Interviewer: The target is a DUF559 domain-containing protein from the Microgenomates group.

Target sequence: MRRRLVFNAPPLKNRRKQLRNRATEAERILWSCLKNNKLGYKFIRQYSVEGYVVDFYCPDKRLAVELDGEQHKSNVEYDEYRTKLLNAWGVKVIRFWNQEVKEKLTKVLHQIELTLPALP

Starting binder: QKMTELELVLEYIEFRLKNENKPPEEVYEEFKKKFGPDGNAELAYKLFRRPTKKNLKELKREFEEEIKKQ

Predicted complex (target, then binder):
């Protein structure tokens, strides 16, 4: 047993690594679909809006897209407050679970497209 | 055999690249004949109607990398 050296013991460390990898995977997958104006609008990764960093941001539509992991479930009140502040600044926020991006990618993209009007 | 969403989108992109000289609607109809109708494949077709060949090749490479990491 590695109790005294169990800071980041292999089972817990692997679980934390798996959670980080899945979040990074979801971000990479969605970014691959958004970058280079693939949906007709420019998106910026990790954009700062009034001191809050959003995962993806479309300046022309003032649209923030946020990806949430299991850790997000324990911070619901903070995320609601954050969304209200962003809305007060005229930023629309839509959210998806990391699992949704991997398992329901086309539906995620469709919902994003519905918030973007037809190409100019 | 059920493909994941990522695999399905990749199959469609690869099919588009092999048929780049045809209209996207015609390519999608051929895709449906080969892989069967699928609502998610139809959404992928609608979402990626106008990407350049460069964008499709980039997306293919990136999706291949993500699938290998699984």
């Amino acid at each position: 047993m590695r109790r005294r050296l169990v800071f980041n013991a292999p089972p817990l460390k692997n679980r934390r690594k798996q959670l980080r990898n899945r979040a990074t995977e979801a971000e990479r997958i969605l970014w691959s679909c958004l970058k280079n104006n693939k949906l007709g609008y420019k998106f910026i990764r990790q954009y700062s809006v009034e001191g809050y960093v959003v995962d993806f941001y479309c300046p022309d539509k003032r649209l923030a897209v946020e990806l949430d992991g299991e850790q997000h479930k324990s911070n619901v009140e903070y995320d609601e407050y954050r969304t209200k502040l962003l809305n007060a600044w005229g930023v629309k926020v839509i959210r998806f679970w990391n699992q949704e991006v991997k398992e329901k990618l086309t539906k995620v993209l469709h919902q994003i497209e519905l918030t973007l009007p037809a190409l100019p | 055999q059920k493909m994941t969403e990522l695999e399905l989108v990749l199959e469609y992109i690869e099919f588009r690249l092999k048929n780049e000289n045809k209209p996207p609607e015609e390519v999608y109809e051929e895709f449906k004949k080969k892989f069967g109708p699928d609502g998610n494949a139809e959404l992928a077709y609608k979402l990626f109607r106008r990407p350049t060949k460069k964008n499709l090749k980039e997306l293919k490479r990136e999706f291949e990398e993500e699938i290998k990491k699984q």

Designer: All structures and outcomes here are computed predictions, not measurements.

Interviewer: Binder Glu5, in helix 1, touches target Glu103 and Lys104 and hydrogen-bonds to Thr106 and the Leu105–Thr106 backbone. Binder Lys68 has no steady partner. Is E5D/K68A positive, negative or null for affinity?

Designer: Negative, by prediction, with no reliable placement on the target. Shorter aspartate may fit less well, but this variant cannot separate the replacements.

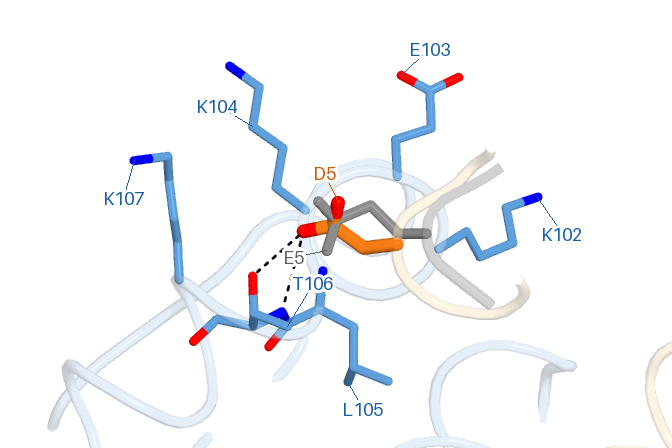
E5D near target Glu103–Thr106, with the old side chain gray, the new orange and target residues blue. The close-ups each come from a single predicted structure, whose polar contacts are dashed; only those that persist from model to model count as bonds in the text.

Interviewer: Binder Asn55 and Phe63, in helix 4, touch target Lys38 and Cys33/Leu105 respectively; terminal Gln70 hydrogen-bonds to target Glu25. True or false: N55D/F63I/Q70L outperforms the baseline, our best design so far.

Designer: False, it is predicted to underperform, and its position becomes uncertain. Losing the ring that covers a hydrophobic patch could contribute.

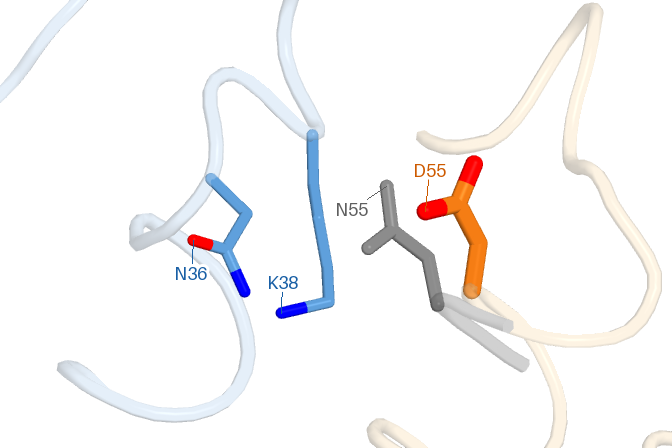
N55D, overlaid on the earlier pose, near target Asn36 and Lys38.

Interviewer: Binder Glu62, in helix 4, hydrogen-bonds to target Ser32 and salt-bridges to Lys35. True or false: E62D weakens binding.

Designer: False, predicted binding is much stronger, and this becomes the baseline. Asp62 keeps both partners, though binder Gln70 releases target Glu25. The contacts don't explain the gain; perhaps a shorter chain sacrifices less freedom on binding.

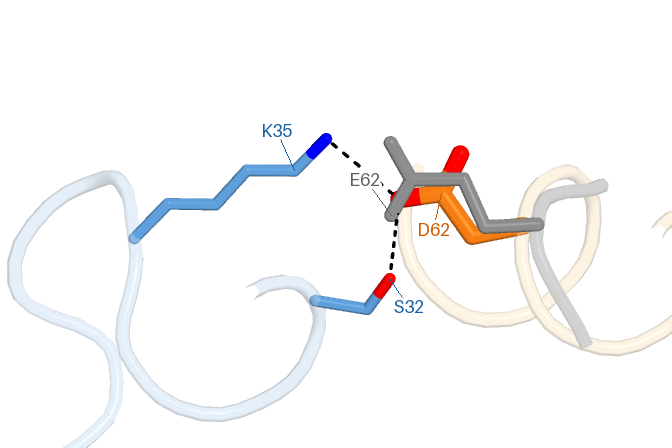
E62D beside target Ser32 and Lys35.

Interviewer: E5Y/F48L changes the binder's hydrogen-bonding Glu5 and its helix 3 Phe48, which rests against target Leu109. What do you anticipate?

Designer: A steep predicted decline, with no dependable complex. Tyrosine may be too bulky for the glutamate's niche, and leucine offers less surface than phenylalanine.

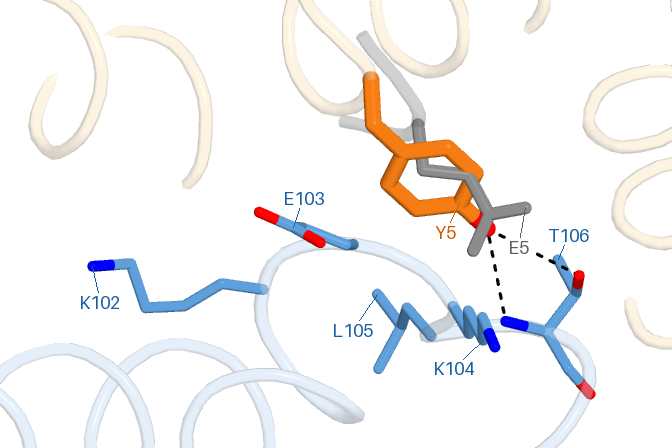
E5Y near target Lys102–Thr106.

Interviewer: In binder helix 3, Ala44 grazes target Thr106 and Leu47 meets Leu109, His110 and Glu113. Binder Glu66, in helix 4, lies against target Arg28 and Ile29, salt-bridging the arginine near like-charged Glu25. Does A44M/L47I/E66D bind more tightly?

Designer: No, less tightly in the model. Met44 settles against target Thr106 and Asp66 keeps the bridge, but Ile47 loses Glu113 and Asp66 fits less closely against Arg28. Those losses may outweigh the gains.

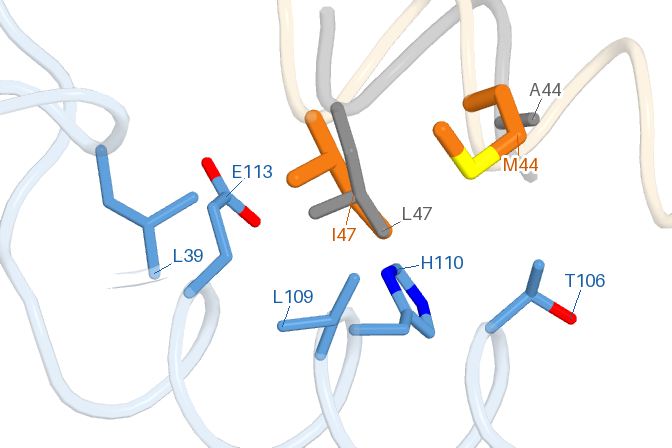
L47I and A44M near target Thr106, Leu109, His110 and Glu113.

Interviewer: Binder Leu43, in helix 3, contacts target Thr106 and His110. Binder Glu58, in helix 4, touches target Lys35, hydrogen-bonds to Asn36 and salt-bridges to Lys38. Rate L43F/L47V/E58D, which also changes Leu47 beside target Leu109.

Designer: Most likely negative for predicted affinity. Phe43 adds target Lys107, but Val47 loses Glu113 and Asp58 only brushes Asn36. The missing salt bridge is a plausible cause.

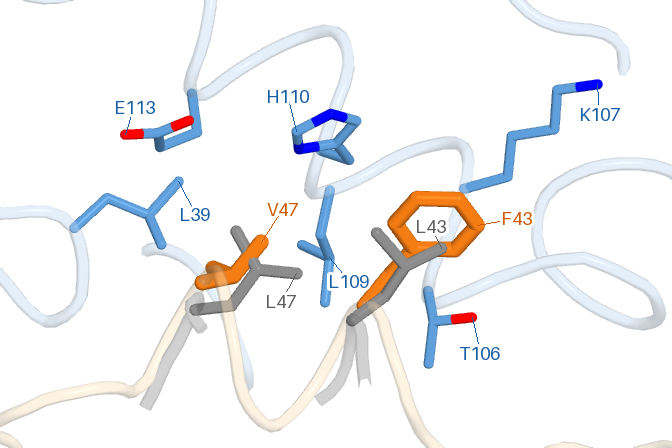
L47V and L43F near target Thr106, Lys107, Leu109 and His110.

Interviewer: Binder Asn40, in helix 3, hydrogen-bonds to target Thr106, while Glu66 pairs with target Arg28. True or false: N40S/E66V beats the baseline.

Designer: False, it falls far behind in the prediction. Ser40 merely touches target Thr106, and Val66 retains only Ile29. Binder Leu6 shifts from target Ile29 to Lys102 and Leu105. I suspect the lost charge pairing, though it isn't isolated.

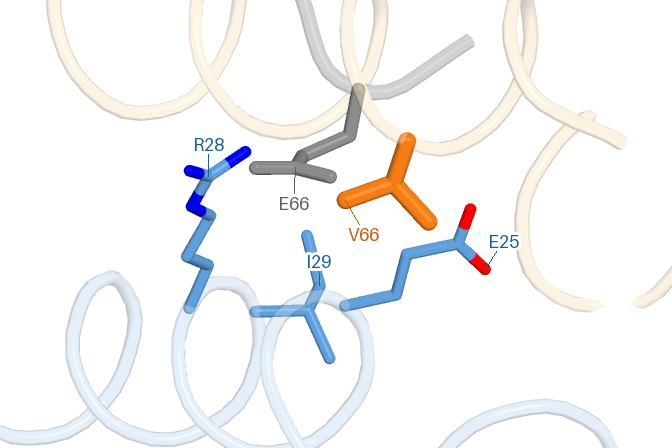
E66V near target Glu25, Arg28 and Ile29.

Interviewer: E5T/E66S replaces the binder glutamates facing target Thr106 and Arg28. True or false: binding weakens.

Designer: True, it is expected to weaken greatly, and no convincing pose emerges. Short, neutral hydroxyl side chains probably lack the reach and charge these sites favor.

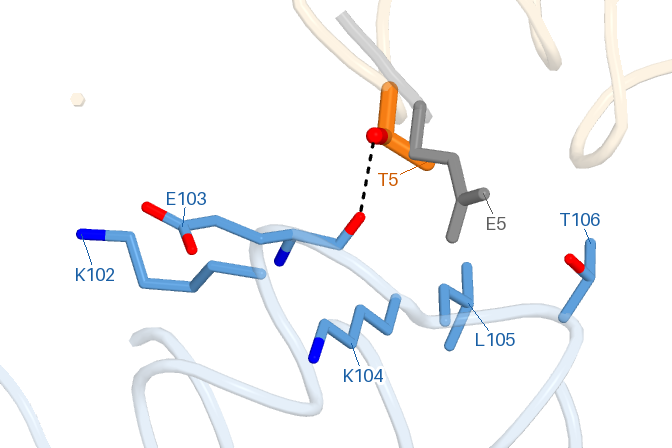
E5T near target Lys102–Thr106.

Interviewer: What would you expect from L47Y/E58K, where the binder's leucine meets target Leu109, His110 and Glu113, and its glutamate pairs with Lys38?

Designer: A large predicted decline, leaving the binding mode unresolved. Lys58 would face repulsion from target Lys35 and Lys38, and tyrosine may crowd the opposing helix.

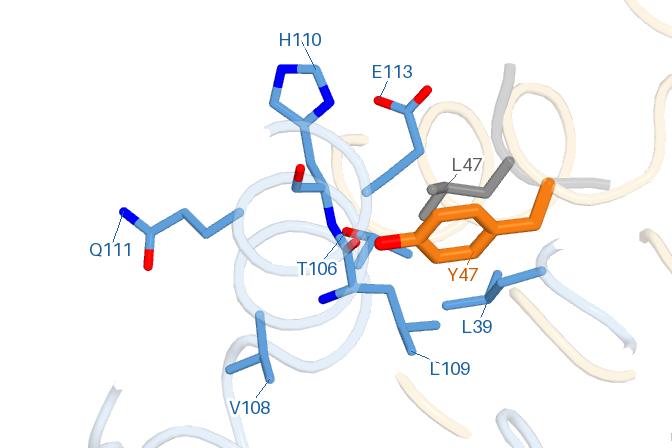
L47Y, overlaid on the earlier pose, near target Leu109, His110 and Glu113.

Interviewer: Binder Glu5, Asn40 and Leu43 all contact target Thr106. Does E5H/N40Q/L43F tighten binding?

Designer: No, modelled binding is looser. His5 keeps the backbone hydrogen bonds but loses the one to target Thr106's side chain. Gln40 bonds to that residue through backbone, and Phe43 adds Lys107. Binder Leu47 and Phe48 lose target Glu113 and Leu109 respectively, suggesting helix 3 sits less snugly.

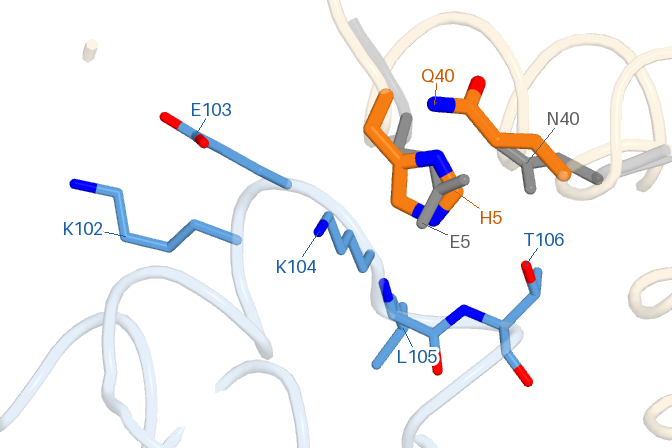
E5H and N40Q near target Lys102–Thr106.

Interviewer: Binder Val9, in helix 1, just skims target Thr106. Positive, negative or null for V9R?

Designer: Strongly negative, as computed, with no trustworthy placement. A long, charged arginine probably cannot fit here, so a light contact need not mean spare room.

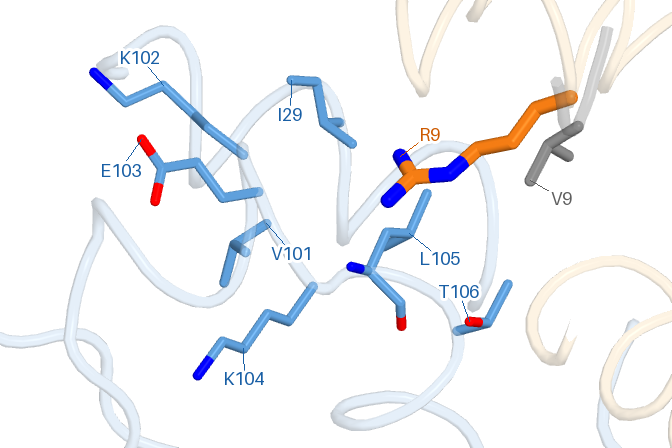
V9R, overlaid on the earlier pose, near target Ile29 and Val101–Thr106.

Interviewer: Binder Leu43 touches target Thr106 and His110, Glu58 pairs with target Lys38, and Lys69 sits near like-charged target Arg28. True or false: L43W/E58K/K69Y outperforms the baseline.

Designer: False, it is predicted to do far worse, without a settled pose. Any relief near target Arg28 may be overwhelmed by the charge reversal at binder position 58 or by tryptophan's bulk.

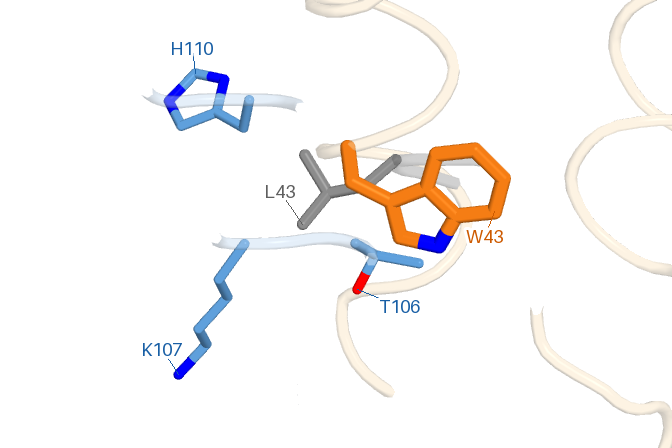
L43W near target Thr106, Lys107 and His110.

Interviewer: Binder Asn40 hydrogen-bonds to target Thr106, and Asn55 leans on target Lys38. True or false: N40P/N55Q makes a weaker binder.

Designer: False, it is predicted to be stronger and becomes the baseline. Pro40 gives up its hydrogen bond, but Gln55 keeps target Lys38 and bonds to Asn36's backbone. Binder Phe48 gains target Lys38 and Leu39, while Leu43 loses His110. Glutamine's reach may help, as may proline stiffening the start of helix 3.

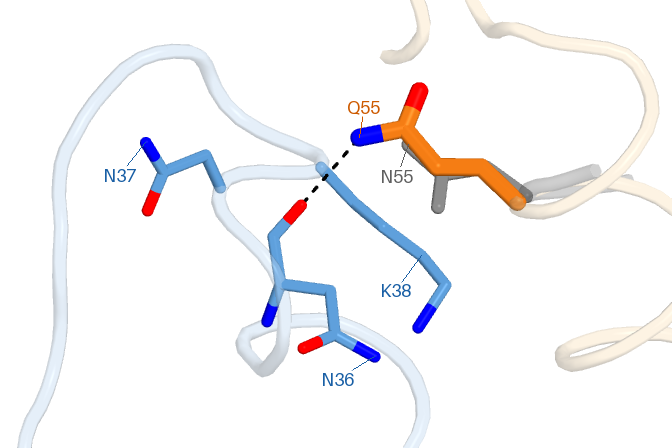
N55Q beside target Asn36, Asn37 and Lys38.

Interviewer: Binder Glu5 still bonds to target Leu105 and Thr106, Leu47 touches Leu109 and Glu113, and binder Arg49 has no lasting contact. What do you foresee for E5Y/L47I/R49I?

Designer: A sharp drop in predicted binding, with uncertain docking. Tyr5 recurs in a poor variant, which implicates its bulk without proving it.

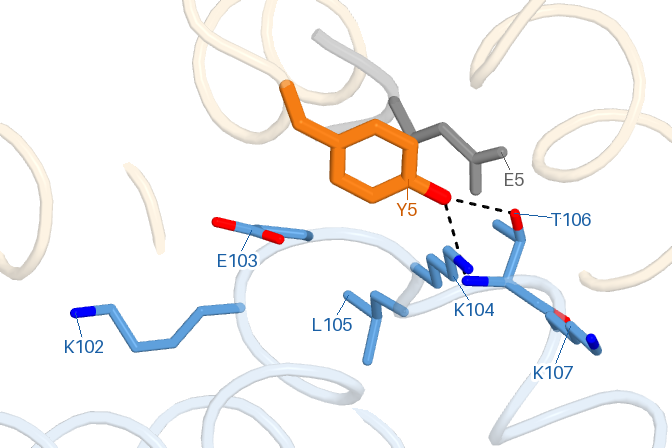
E5Y near target Lys102–Lys107.

Interviewer: Binder Leu59, in helix 4, covers target Ser32 and Cys33. Along with unpartnered Arg49 and the Glu66 that bridges to target Arg28, it changes in R49K/L59T/E66D. Is binding tighter?

Designer: No, much looser by prediction, and the pose is unreliable. Small, polar threonine may leave target Cys33 poorly covered, although Asp66 could share the blame.

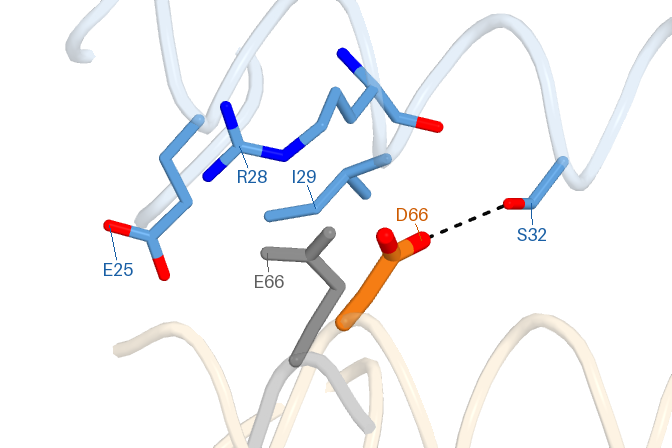
E66D near target Glu25, Arg28, Ile29 and Ser32.

Interviewer: Rate E5D alone, at the binder glutamate contacting target Glu103 through Thr106.

Designer: Negative, the prediction says. Asp5 preserves the hydrogen bonds but no longer touches target Glu103, and binder Gln70 releases target Glu25. Length apparently matters here as well as charge.

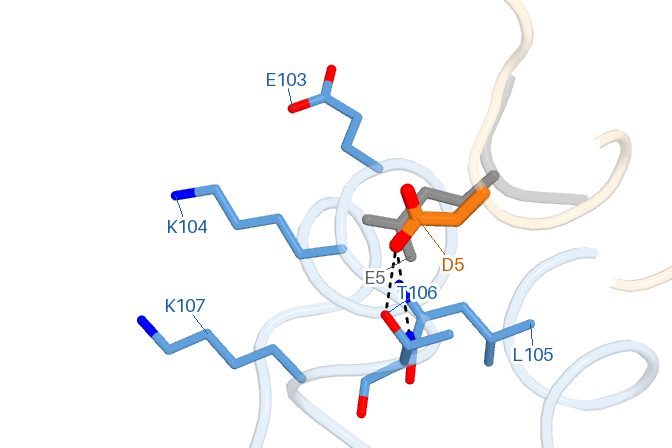
E5D near target Glu103–Lys107.

Interviewer: Binder Glu58 engages target Lys35, Asn36 and Lys38. True or false: E58D alone outperforms the baseline.

Designer: False, it trails badly in the model. Asp58 holds target Asn36 but loses both lysines, probably for lack of reach. The shortening favored at binder position 62 is costly one helical turn away.

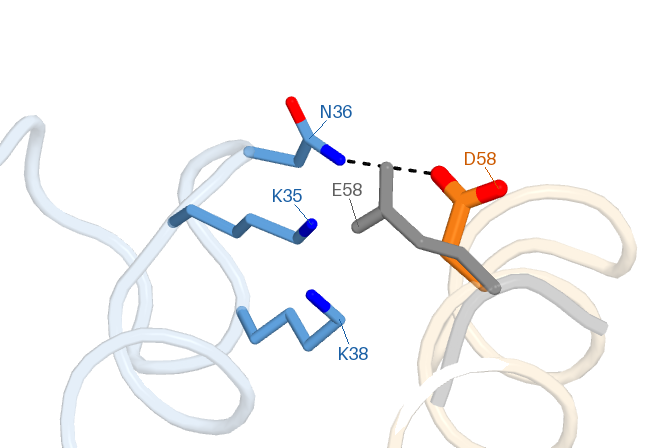
E58D near target Lys35, Asn36 and Lys38.

Interviewer: Binder Phe35, in helix 2, and Pro51, in a loop, have no steady contacts; Leu47 touches target Leu109 and Glu113. True or false: F35Y/L47V/P51L weakens binding.

Designer: False, computed binding strengthens, and the variant is kept. Leu51 reaches target Lys38, Val47 trades Glu113 for His110, and Tyr35 remains unengaged. Binder Leu43 gains target Lys107 and His110, while Phe48 leaves Lys38 and Leu39. Repacking may explain the gain, but no replacement earns sole credit; Val47 also appears in a weaker variant.

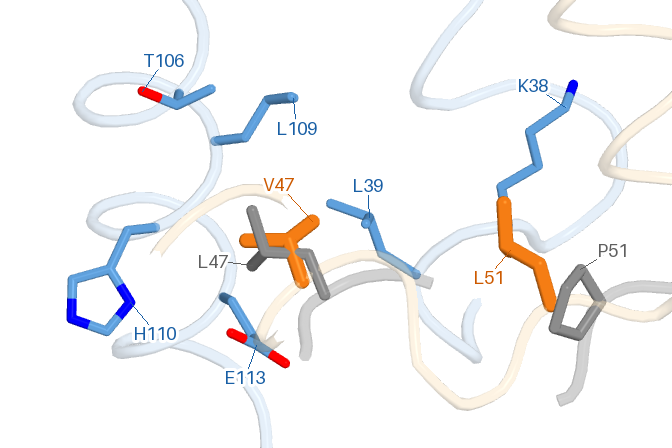
L47V and P51L near target Lys38, Leu39, Leu109 and His110.

Interviewer: Which design is best overall?

Designer: That one, combining F35Y/N40P/L47V/P51L/N55Q/E62D. It has a confidently modelled interface and is predicted to bind far better than the start.

Final binder: QKMTELELVLEYIEFRLKNENKPPEEVYEEFKKKYGPDGPAELAYKVFRRLTKKQLKELKRDFEEEIKKQ

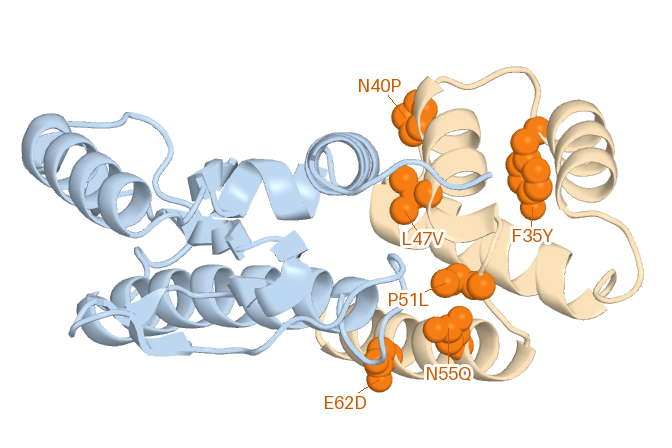
The final complex, target pale blue and binder pale orange, with changed side chains as orange spheres.

Interviewer: What does this target want from a binder?

Designer: The predictions favor acids of the right length: binder Glu5 at the target's Leu105–Thr106 backbone, Glu58 reaching target Lys38, and the shorter Asp62 at target Ser32 and Lys35. Binder Glu66 opposite target Arg28 also looks worth keeping, though it never changes alone.

Between these, they favor hydrophobic cover: binder Leu43, Val47 and Phe48 along the target's Thr106–His110 stretch, and Leu59 and Phe63 over target Cys33. Binder Leu51 and Gln55, beside target Lys38, both accompany predicted gains.

They disfavor shortening binder Glu5 or Glu58 and putting arginine at position 9. With less certainty, since these replacements come in combination, they also argue against lysine at 58, small neutral residues at 66, threonine at 59, and large aromatics at 5, 43 or 47.